A nanobody against a P-II family nitrogen regulator

The target is a P-II family nitrogen regulator from an Omnitrophica bacterium.

Target sequence: MELLIIILNREDYLQKILSLLVEAGVKGATIINSEGLGHFLAYEVPIFAGLRHLIGERKGANRTILAVIEEEVFSKFKELLHEEEIDFTQSQTGIIVTIPIKEVIKHKP

Starting nanobody, numbered sequentially along the chain: EVQLVESGGGLVQPGGSLRLSCVGSGRGFESYSVGWYRQAPGQEPEFLARIFVLGFTSYADSVKGRFTISRDLAKSTVYLQMDYLKPEDTAVYYCNARNSALGLDAWGQGTQVTVSS

Predicted structure:
């Protein structure tokens, strides 16, 4: 069992990423409105307003997606991302992280 | 397992329209994402469009604005509406149904589309 964390800077990818998670077999996910440090500095701190040239014009904050998943689901999700040409190594896309879970307590259906 | 049958191909004049159908049989067709691909002789297969389980659609840049994918779950059918057809659209068109959670992937036999001046 792993905790999947997706920090997503490309709002236009959100619906496709959620669809790919469902297709990979994710059973639930939480979507959080969030803001990256670079965005905060560029738009909220005047001395860093020059960072807007590096970040470009972006609407609002980013998104963070959390899901508790099996390793098999993450492997399938990665394959689907590749097939759909979503590349998190590209600038301004985001980060995908997985963390091993020691213990999970949830409703058991 | 899901079995797919494409139909609606044929001969059409440049600028014309066709609607392709991909009919799925078998249990759980609604849990598959469905995509359209085409292949001309001597060419690599080309992705055209996909409709995902949640209804989101994705298109290749080469067909955006001309092709529209849609779904009728009551009929277990996915459509590809092709408008403003060009000779370069001539190919065999295939539908693909995919459910990665179950490790399932099905292809139809294909339908020929010929755009002839």
């Amino acid at each position: 069992m792993e905790l999947l964390i997706i920090i997503l800077n490309r709002e236009d990818y959100l619906q496709k990423i959620l669809s790919l998670l469902v297709e990979a077999g994710v059973k639930g996910a939480t979507i959080i409105n969030s803001e990256g440090l670079g965005h905060f500095l560029a738009y909220e701190v005047p001395i860093f307003a020059g960072l807007r040239h590096l970040i470009g014009e972006r609407k609002g904050a980013n998104r963070t997606i959390l899901a508790v998943i099996e390793e098999e689901v993450f492997s399938k999700f990665k394959e689907l991302l590749h097939e759909e040409e979503i590349d998190f190594t590209q600038s301004q896309t985001g980060i995908i992280v997985t963390i091993p879970i020691k213990e999970v307590i949830k409703h058991k259906p | 397992e899901v079995q797919l049958v494409e139909s609606g191909g044929g001969l059409v004049q440049p600028g014309g329209s066709l609607r392709l159908s991909c009919v799925g049989s078998g249990r759980g067709f609604e849990s598959y994402s469905v995509g359209w691909y085409r292949q001309a002789p001597g060419q690599e297969p080309e992705f055209l469009a996909r409709i995902f389980v949640l209804g989101f659609t994705s298109y290749a840049d080469s067909v955006k604005g001309r092709f529209t994918i849609s779904r009728d779950l009551a009929k277990s059918t996915v459509y590809l509406q092709m408008d403003y057809l060009k000779p370069e659209d001539t190919a065999v068109y295939y539908c693909n149904a995919r459910n990665s959670a179950l490790g399932l992937d099905a292809w139809g036999q294909g339908t020929q589309v010929t755009v002839s001046s």

Every structure and every effect on binding described here comes from computation, not from experiment.

Step 1. The starting nanobody, the first reference, receives two changes in CDR3: R to K at position 98 and A to N at position 101. R98 forms salt bridges with target E23, E83 and E84 and rests against L80, while the backbone of A101 hydrogen-bonds to target E23 and K76. When the pair is modeled, the complex is destabilized. No reliable pose emerges, and the loss cannot be assigned to either change alone.

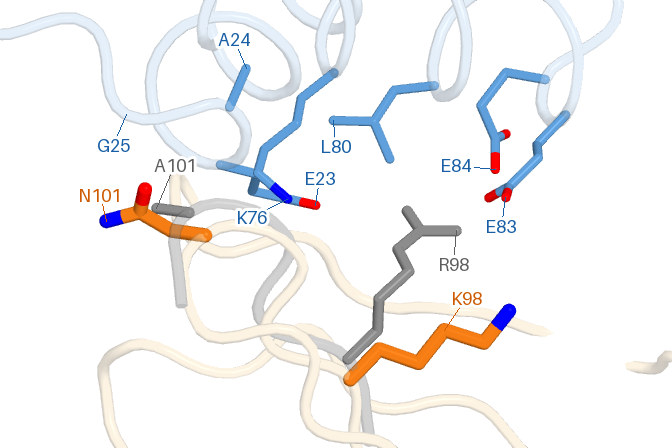
R to K at position 98 and A to N at position 101 near target E23, K76, E83 and E84, with old side chains gray, new ones orange and target residues blue. Here and below, any dashes link polar atoms that lie close in one sampled model; some don't hold up in repeat predictions, and the text doesn't count them.

Step 2. The change is L to M at position 54, in CDR2, where the leucine lies against target S19 and V22. The variant shows reduced predicted binding. Its placement on the target is uncertain, so no contacts explain why one hydrophobic side chain fares worse than the other.

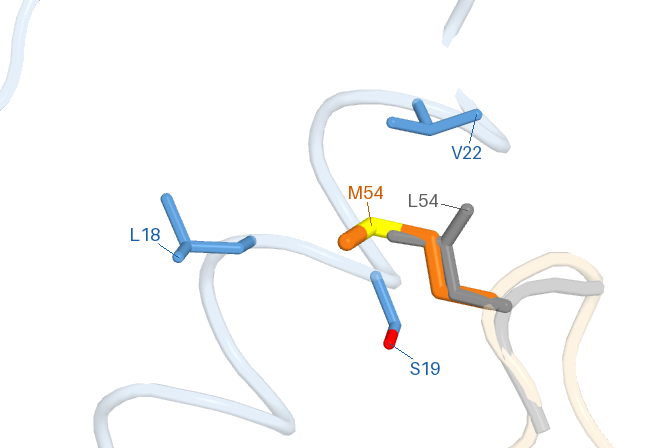
L to M at position 54, with target L18, S19 and V22.

Step 3. S to G at position 33, in CDR1, is combined with L to M at position 54. S33 hydrogen-bonds to target E23, and L54 touches target S19 and V22. After these changes, the binder is expected to lose affinity relative to the reference. There is no dependable pose to inspect. Glycine lacks the hydroxyl for that bond, but the methionine is unfavorable by itself in this reference, so the cost of glycine is unknown.

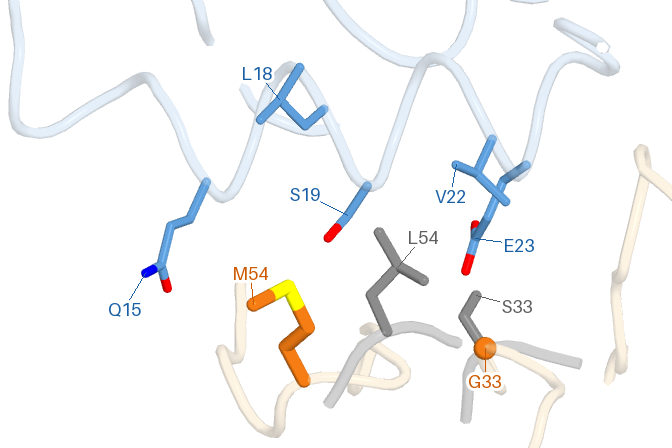
S to G at position 33 and L to M at position 54, with target S19, V22 and E23.

Step 4. S to L at position 58 replaces a CDR2 serine that hydrogen-bonds to target K16. Predicted affinity after the change is reduced. The model cannot place the variant with confidence. Leucine's side chain cannot hydrogen-bond, which may matter while this position is paired with the lysine.

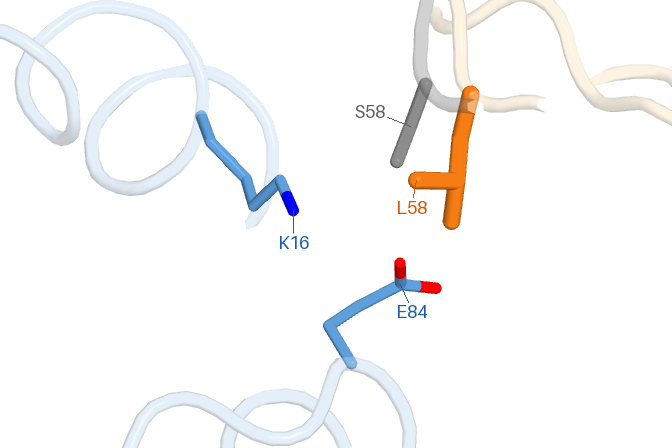
S to L at position 58, with target K16 and E84.

Step 5. S to R at position 58 alters the same partner of target K16. Introduced into the binder, it compromises the computed affinity. The new contacts are unresolved, though a long, positive side chain beside a lysine plausibly brings both repulsion and crowding.

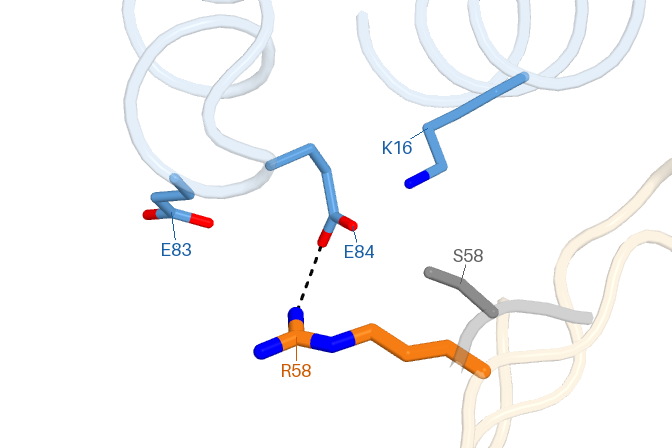
S to R at position 58, with target K16, E83 and E84.

Step 6. L to R at position 54 exchanges the leucine that meets target S19 and V22. Introduced into the reference, it produces a predicted loss in binding. No clear pose results. A charge may be poorly suited to the surface around a valine, but uncharged methionine also loses in this reference, so charge need not be the cause.

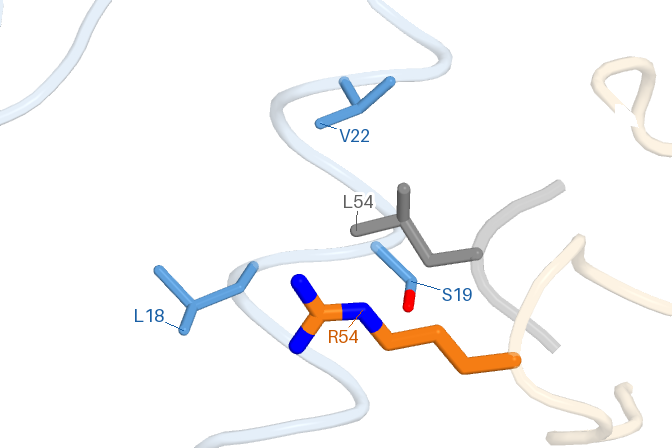
L to R at position 54, with target L18, S19 and V22.

Step 7. The change is S to L at position 33, whose hydroxyl bonds to target E23. When it is modeled, the complex is destabilized. The variant has no well-defined placement. A likely reason is that leucine removes a hydrogen-bond donor and sets nonpolar bulk beside a carboxylate.

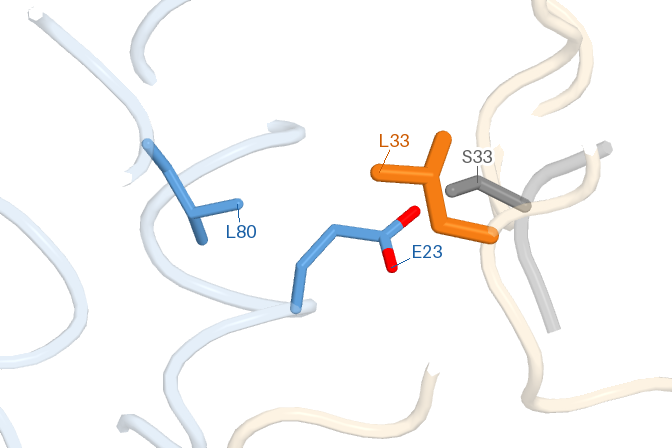
S to L at position 33, with target E23 and L80.

Step 8. L to W at position 102 enlarges a CDR3 residue that only grazes target K76. The variant shows reduced binding in the prediction. With no trustworthy pose and so little interaction to lose, the contacts do not explain the result.

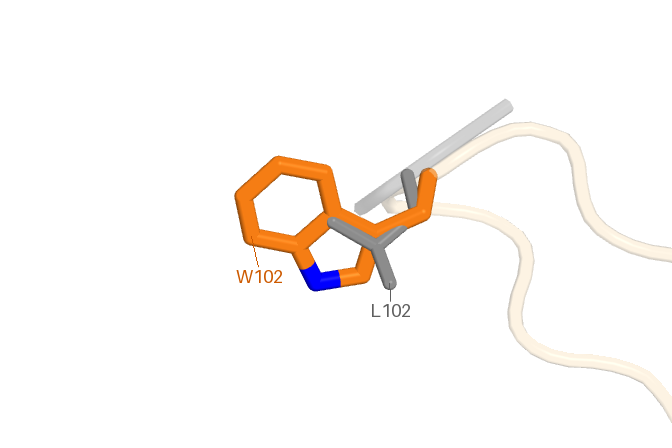
L to W at position 102, with no target residue near enough to draw.

Step 9. F to L at position 56 replaces a CDR2 ring that lies against target Q15 and K16. After the change, the binder is expected to be about level with the reference in affinity. Leucine touches the same residues, which suggests that nonpolar bulk can serve here without an aromatic ring. The change is not carried forward.

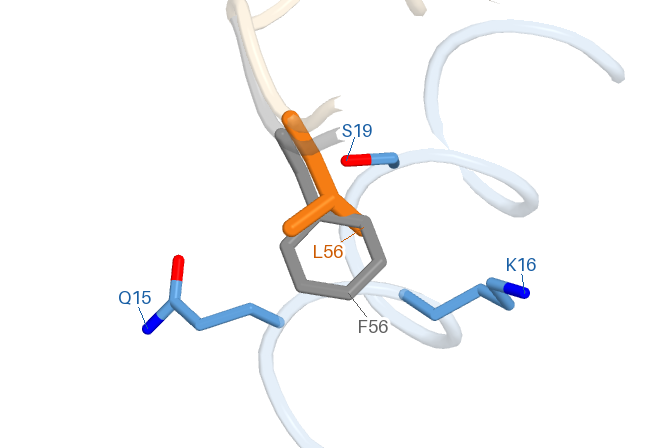
F to L at position 56, with target Q15, K16 and S19.

Step 10. F to K at position 56 alters the same contact with target Q15 and K16. Computed affinity after the change is reduced, and the starting nanobody remains the reference. The variant finds no convincing pose. Since leucine is tolerated, the likelier problem is a positive charge beside target K16, rather than loss of the ring.

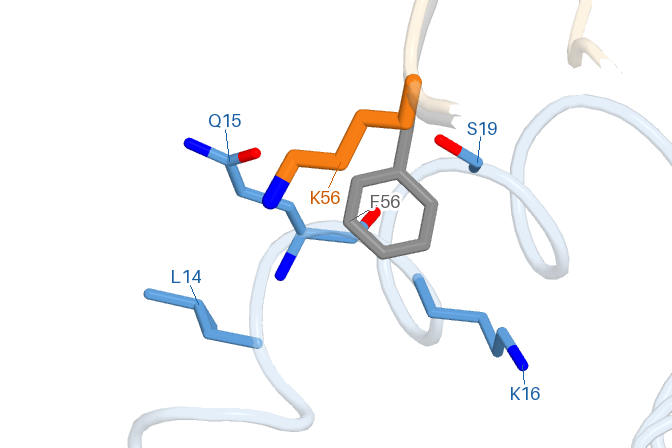
F to K at position 56, laid onto the reference pose, with target Q15, K16 and S19.

Step 11. The change is S to T at position 100, in CDR3. The serine touches target E23 and L80, and its backbone hydrogen-bonds to target K76. Introduced into the binder, threonine gives an improved predicted affinity, and this variant becomes the reference. T100 keeps the backbone bond and rests against target K76 and L80, whose aliphatic portions probably suit its extra methyl group. Contacts also shift elsewhere: binder F52 and V53 now meet target E23, with V53 adding a backbone hydrogen bond to it. Meanwhile, binder S33 loses its bond to target E23, S58 loses its bond to target K16, and F52 leaves target S19. The gain may therefore reflect a reseating of the binder as well as local packing.

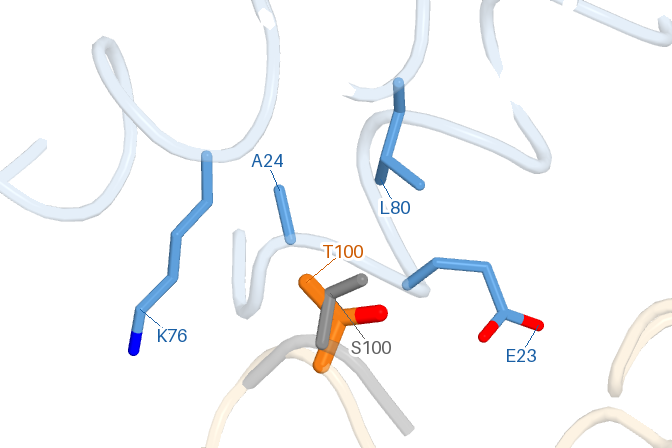
S to T at position 100, with target E23, A24, K76 and L80.

Step 12. F to R at position 52 replaces a CDR2 ring that now sits against target L20, E23 and E84. Introduced into the reference, it produces a predicted gain in binding and is carried forward. R52 retains that packing and adds salt bridges to target E23, E83 and E84. Arginine seems to suit this patch because its aliphatic stem can cover the leucine while its charged tip pairs with the glutamates. At target E23, binder S33 regains its hydrogen bond and T100 makes contact, while V53 loses its bond and packing.

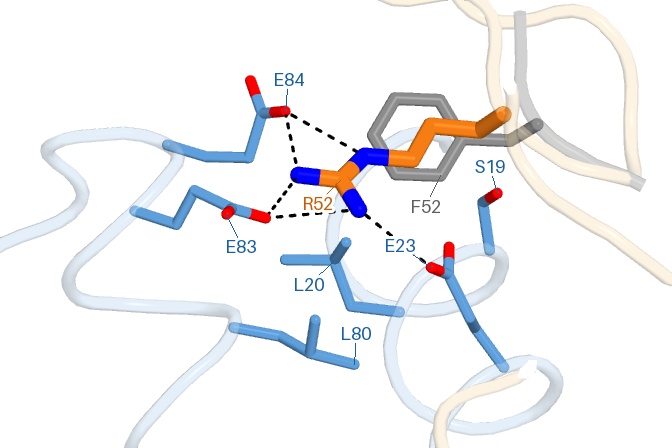
F to R at position 52, with target L20, E23, E83 and E84.

Step 13. S to L at position 58 is combined with G to D at position 103, in CDR3. In this reference S58 hydrogen-bonds to target E84, and G103 has no consistent contact. After the pair, the binder is expected to gain affinity, and both changes enter the reference. L58 lies against target E83 and E84, D103 forms a salt bridge with target K76, and R52 stops packing against target E23 while keeping that salt bridge. Either new interaction could contribute, as neither change is tested alone in this background. The contrast with step 4 may arise because position 58 now has different neighbors, or because the aspartate outweighs a cost from the leucine.

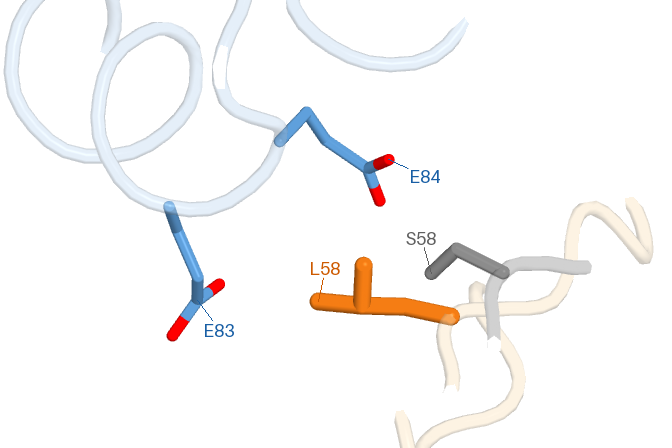
S to L at position 58, with target E83 and E84.

Step 14. T to S at position 100 accompanies A to V at position 101. T100 rests against target E23 and K76, both binder residues bond to K76 through their backbones, and A101 also shares a backbone-to-backbone hydrogen bond with E23. Predicted affinity after the pair is greatly reduced. S100 keeps its bond and its contact with target E23, but V101 loses its hydrogen bonds and only brushes target V22 through G25 and K76. Binder D103 loses its salt bridge to target K76, although R98 gains one to target E23. Branched valine may hold the loop away from the target, but the favorable change of step 11 is also undone, so the effects cannot be separated.

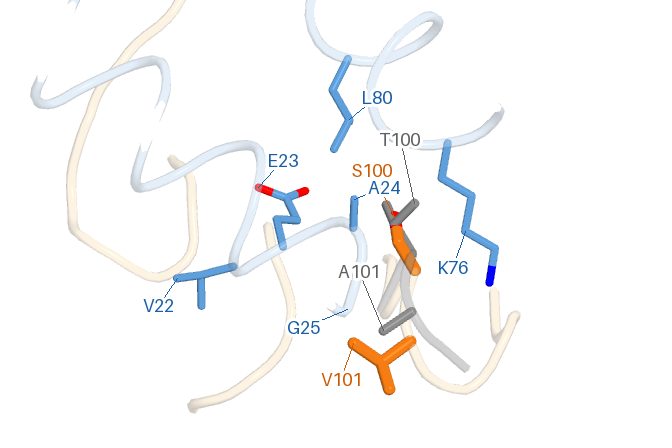
T to S at position 100 and A to V at position 101, with target E23, A24, G25, K76 and L80.

Step 15. L to M at position 54 is made in the current reference, where the leucine touches only target S19. Introduced into this binder, it leaves the computed affinity roughly conserved and is not kept. M54 reaches both target S19 and V22 without a clear benefit. Set beside step 2, this suggests that tolerance at this position depends on the rest of the interface.

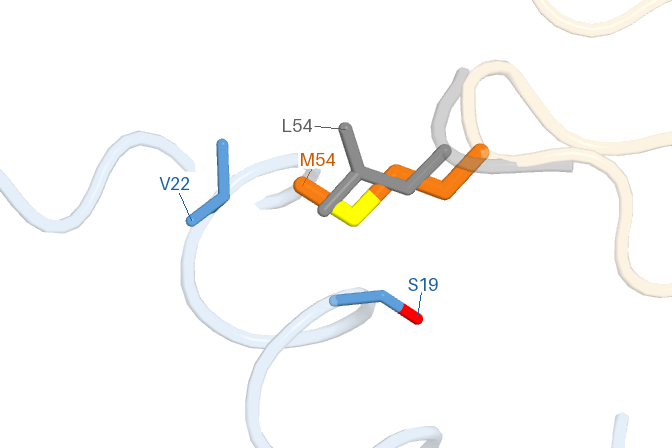
L to M at position 54, with target S19 and V22.

Step 16. R to F at position 52 restores the starting residue. The arginine lies against target L20 and E84 and forms salt bridges with E23, E83 and E84. Introduced into the reference, the change produces a large predicted loss in binding. No reliable pose remains. This agrees with step 12 and points to charge pairing, which phenylalanine cannot supply, as the main value of R52.

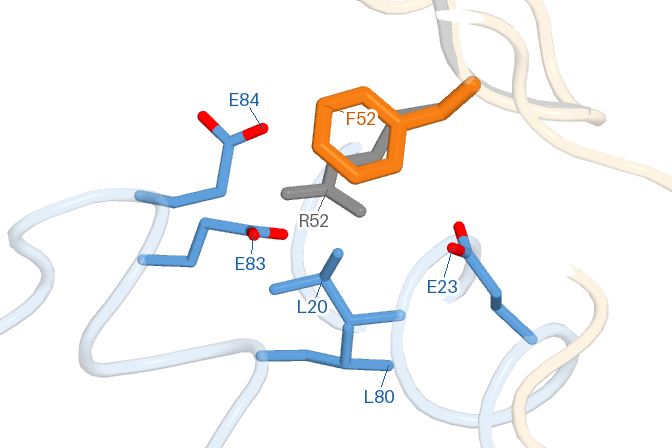
R to F at position 52, laid onto the reference pose, with target L20, E23, E83 and E84.

Step 17. R to H at position 98 replaces an arginine whose salt bridge is now with target E83. When the change is modeled, the complex is strongly destabilized. H98 makes no lasting contact with the target. Histidine is shorter and mostly neutral, so it probably lacks both the reach and the charge to engage the glutamate.

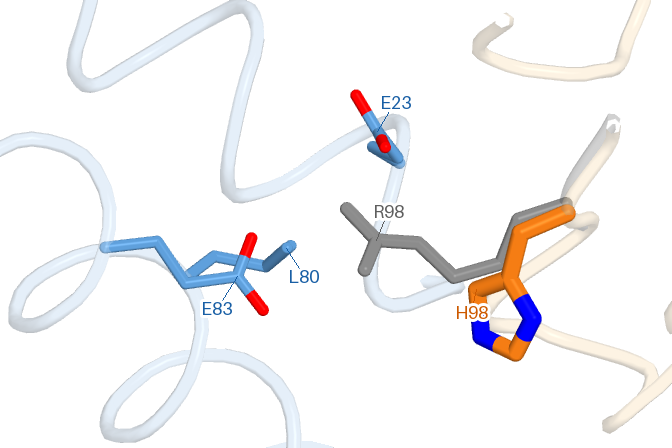
R to H at position 98, with target E23, L80 and E83.

Step 18. V to R at position 53, in CDR2, is paired with R to Y at position 98. V53 makes only glancing contact with target E23, while R98 forms the salt bridge to target E83. The variant shows sharply reduced predicted binding. It cannot be placed with confidence. Loss of the salt bridge would fit step 17, but the new arginine may carry a cost of its own.

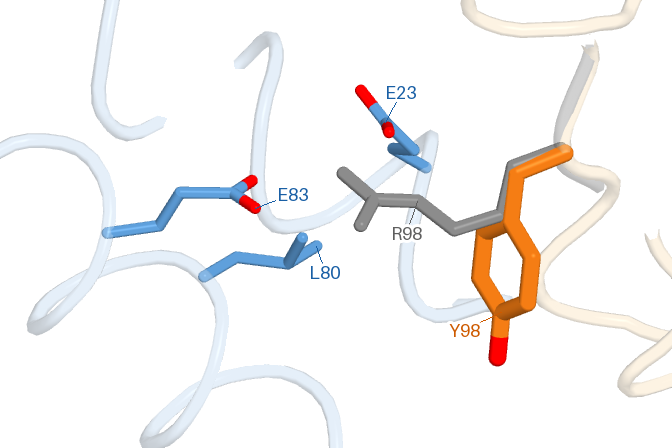
R to Y at position 98, laid onto the reference pose, with target E23, L80 and E83.

The best design overall is the reference established in step 13. It carries F to R at position 52, S to L at position 58, S to T at position 100 and G to D at position 103. Its predicted binding is far better than that of the starting nanobody, though the modeled interface is only moderately confident.

Final nanobody: EVQLVESGGGLVQPGGSLRLSCVGSGRGFESYSVGWYRQAPGQEPEFLARIRVLGFTLYADSVKGRFTISRDLAKSTVYLQMDYLKPEDTAVYYCNARNTALDLDAWGQGTQVTVSS

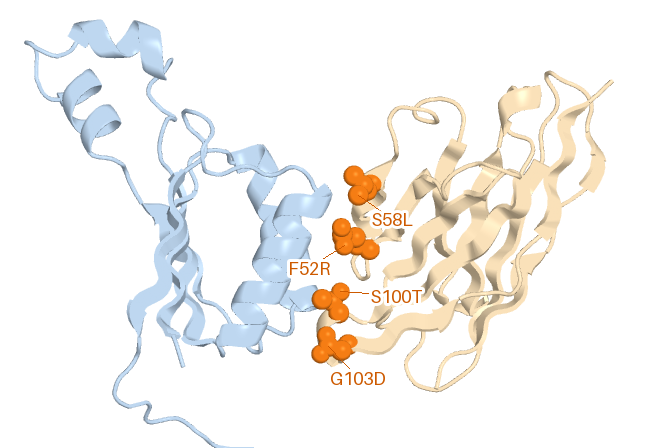
The whole final complex, with the target pale blue, the binder pale orange and the side chains that differ from the start as orange spheres.

On this largely helical site, the predictions most clearly favor long, positive side chains facing target E23, E83 and E84. Binder R52 and R98 fill that role, and the single replacement tried at each in the best design causes a large predicted loss. Around target K76, they favor threonine at binder position 100 and a small residue at 101, apparently to keep the loop's backbone within hydrogen-bonding distance. Binder D103 and L58 are supported only as a pair. Serine at position 33 offers a small hydrogen-bond donor to target E23, while positions 54 and 56 do best with nonpolar side chains against target Q15, K16 and S19.

The predictions disfavor positive charge at binder positions 54, 56 and 58, leucine at 33 and tryptophan at 102, although each is tested only in the starting nanobody. Added positive charge thus appears useful where it meets the glutamates, rather than across the whole interface. Because the same change can fare differently once contacts shift, these early losses are less certain guides than the preference for arginine at positions 52 and 98.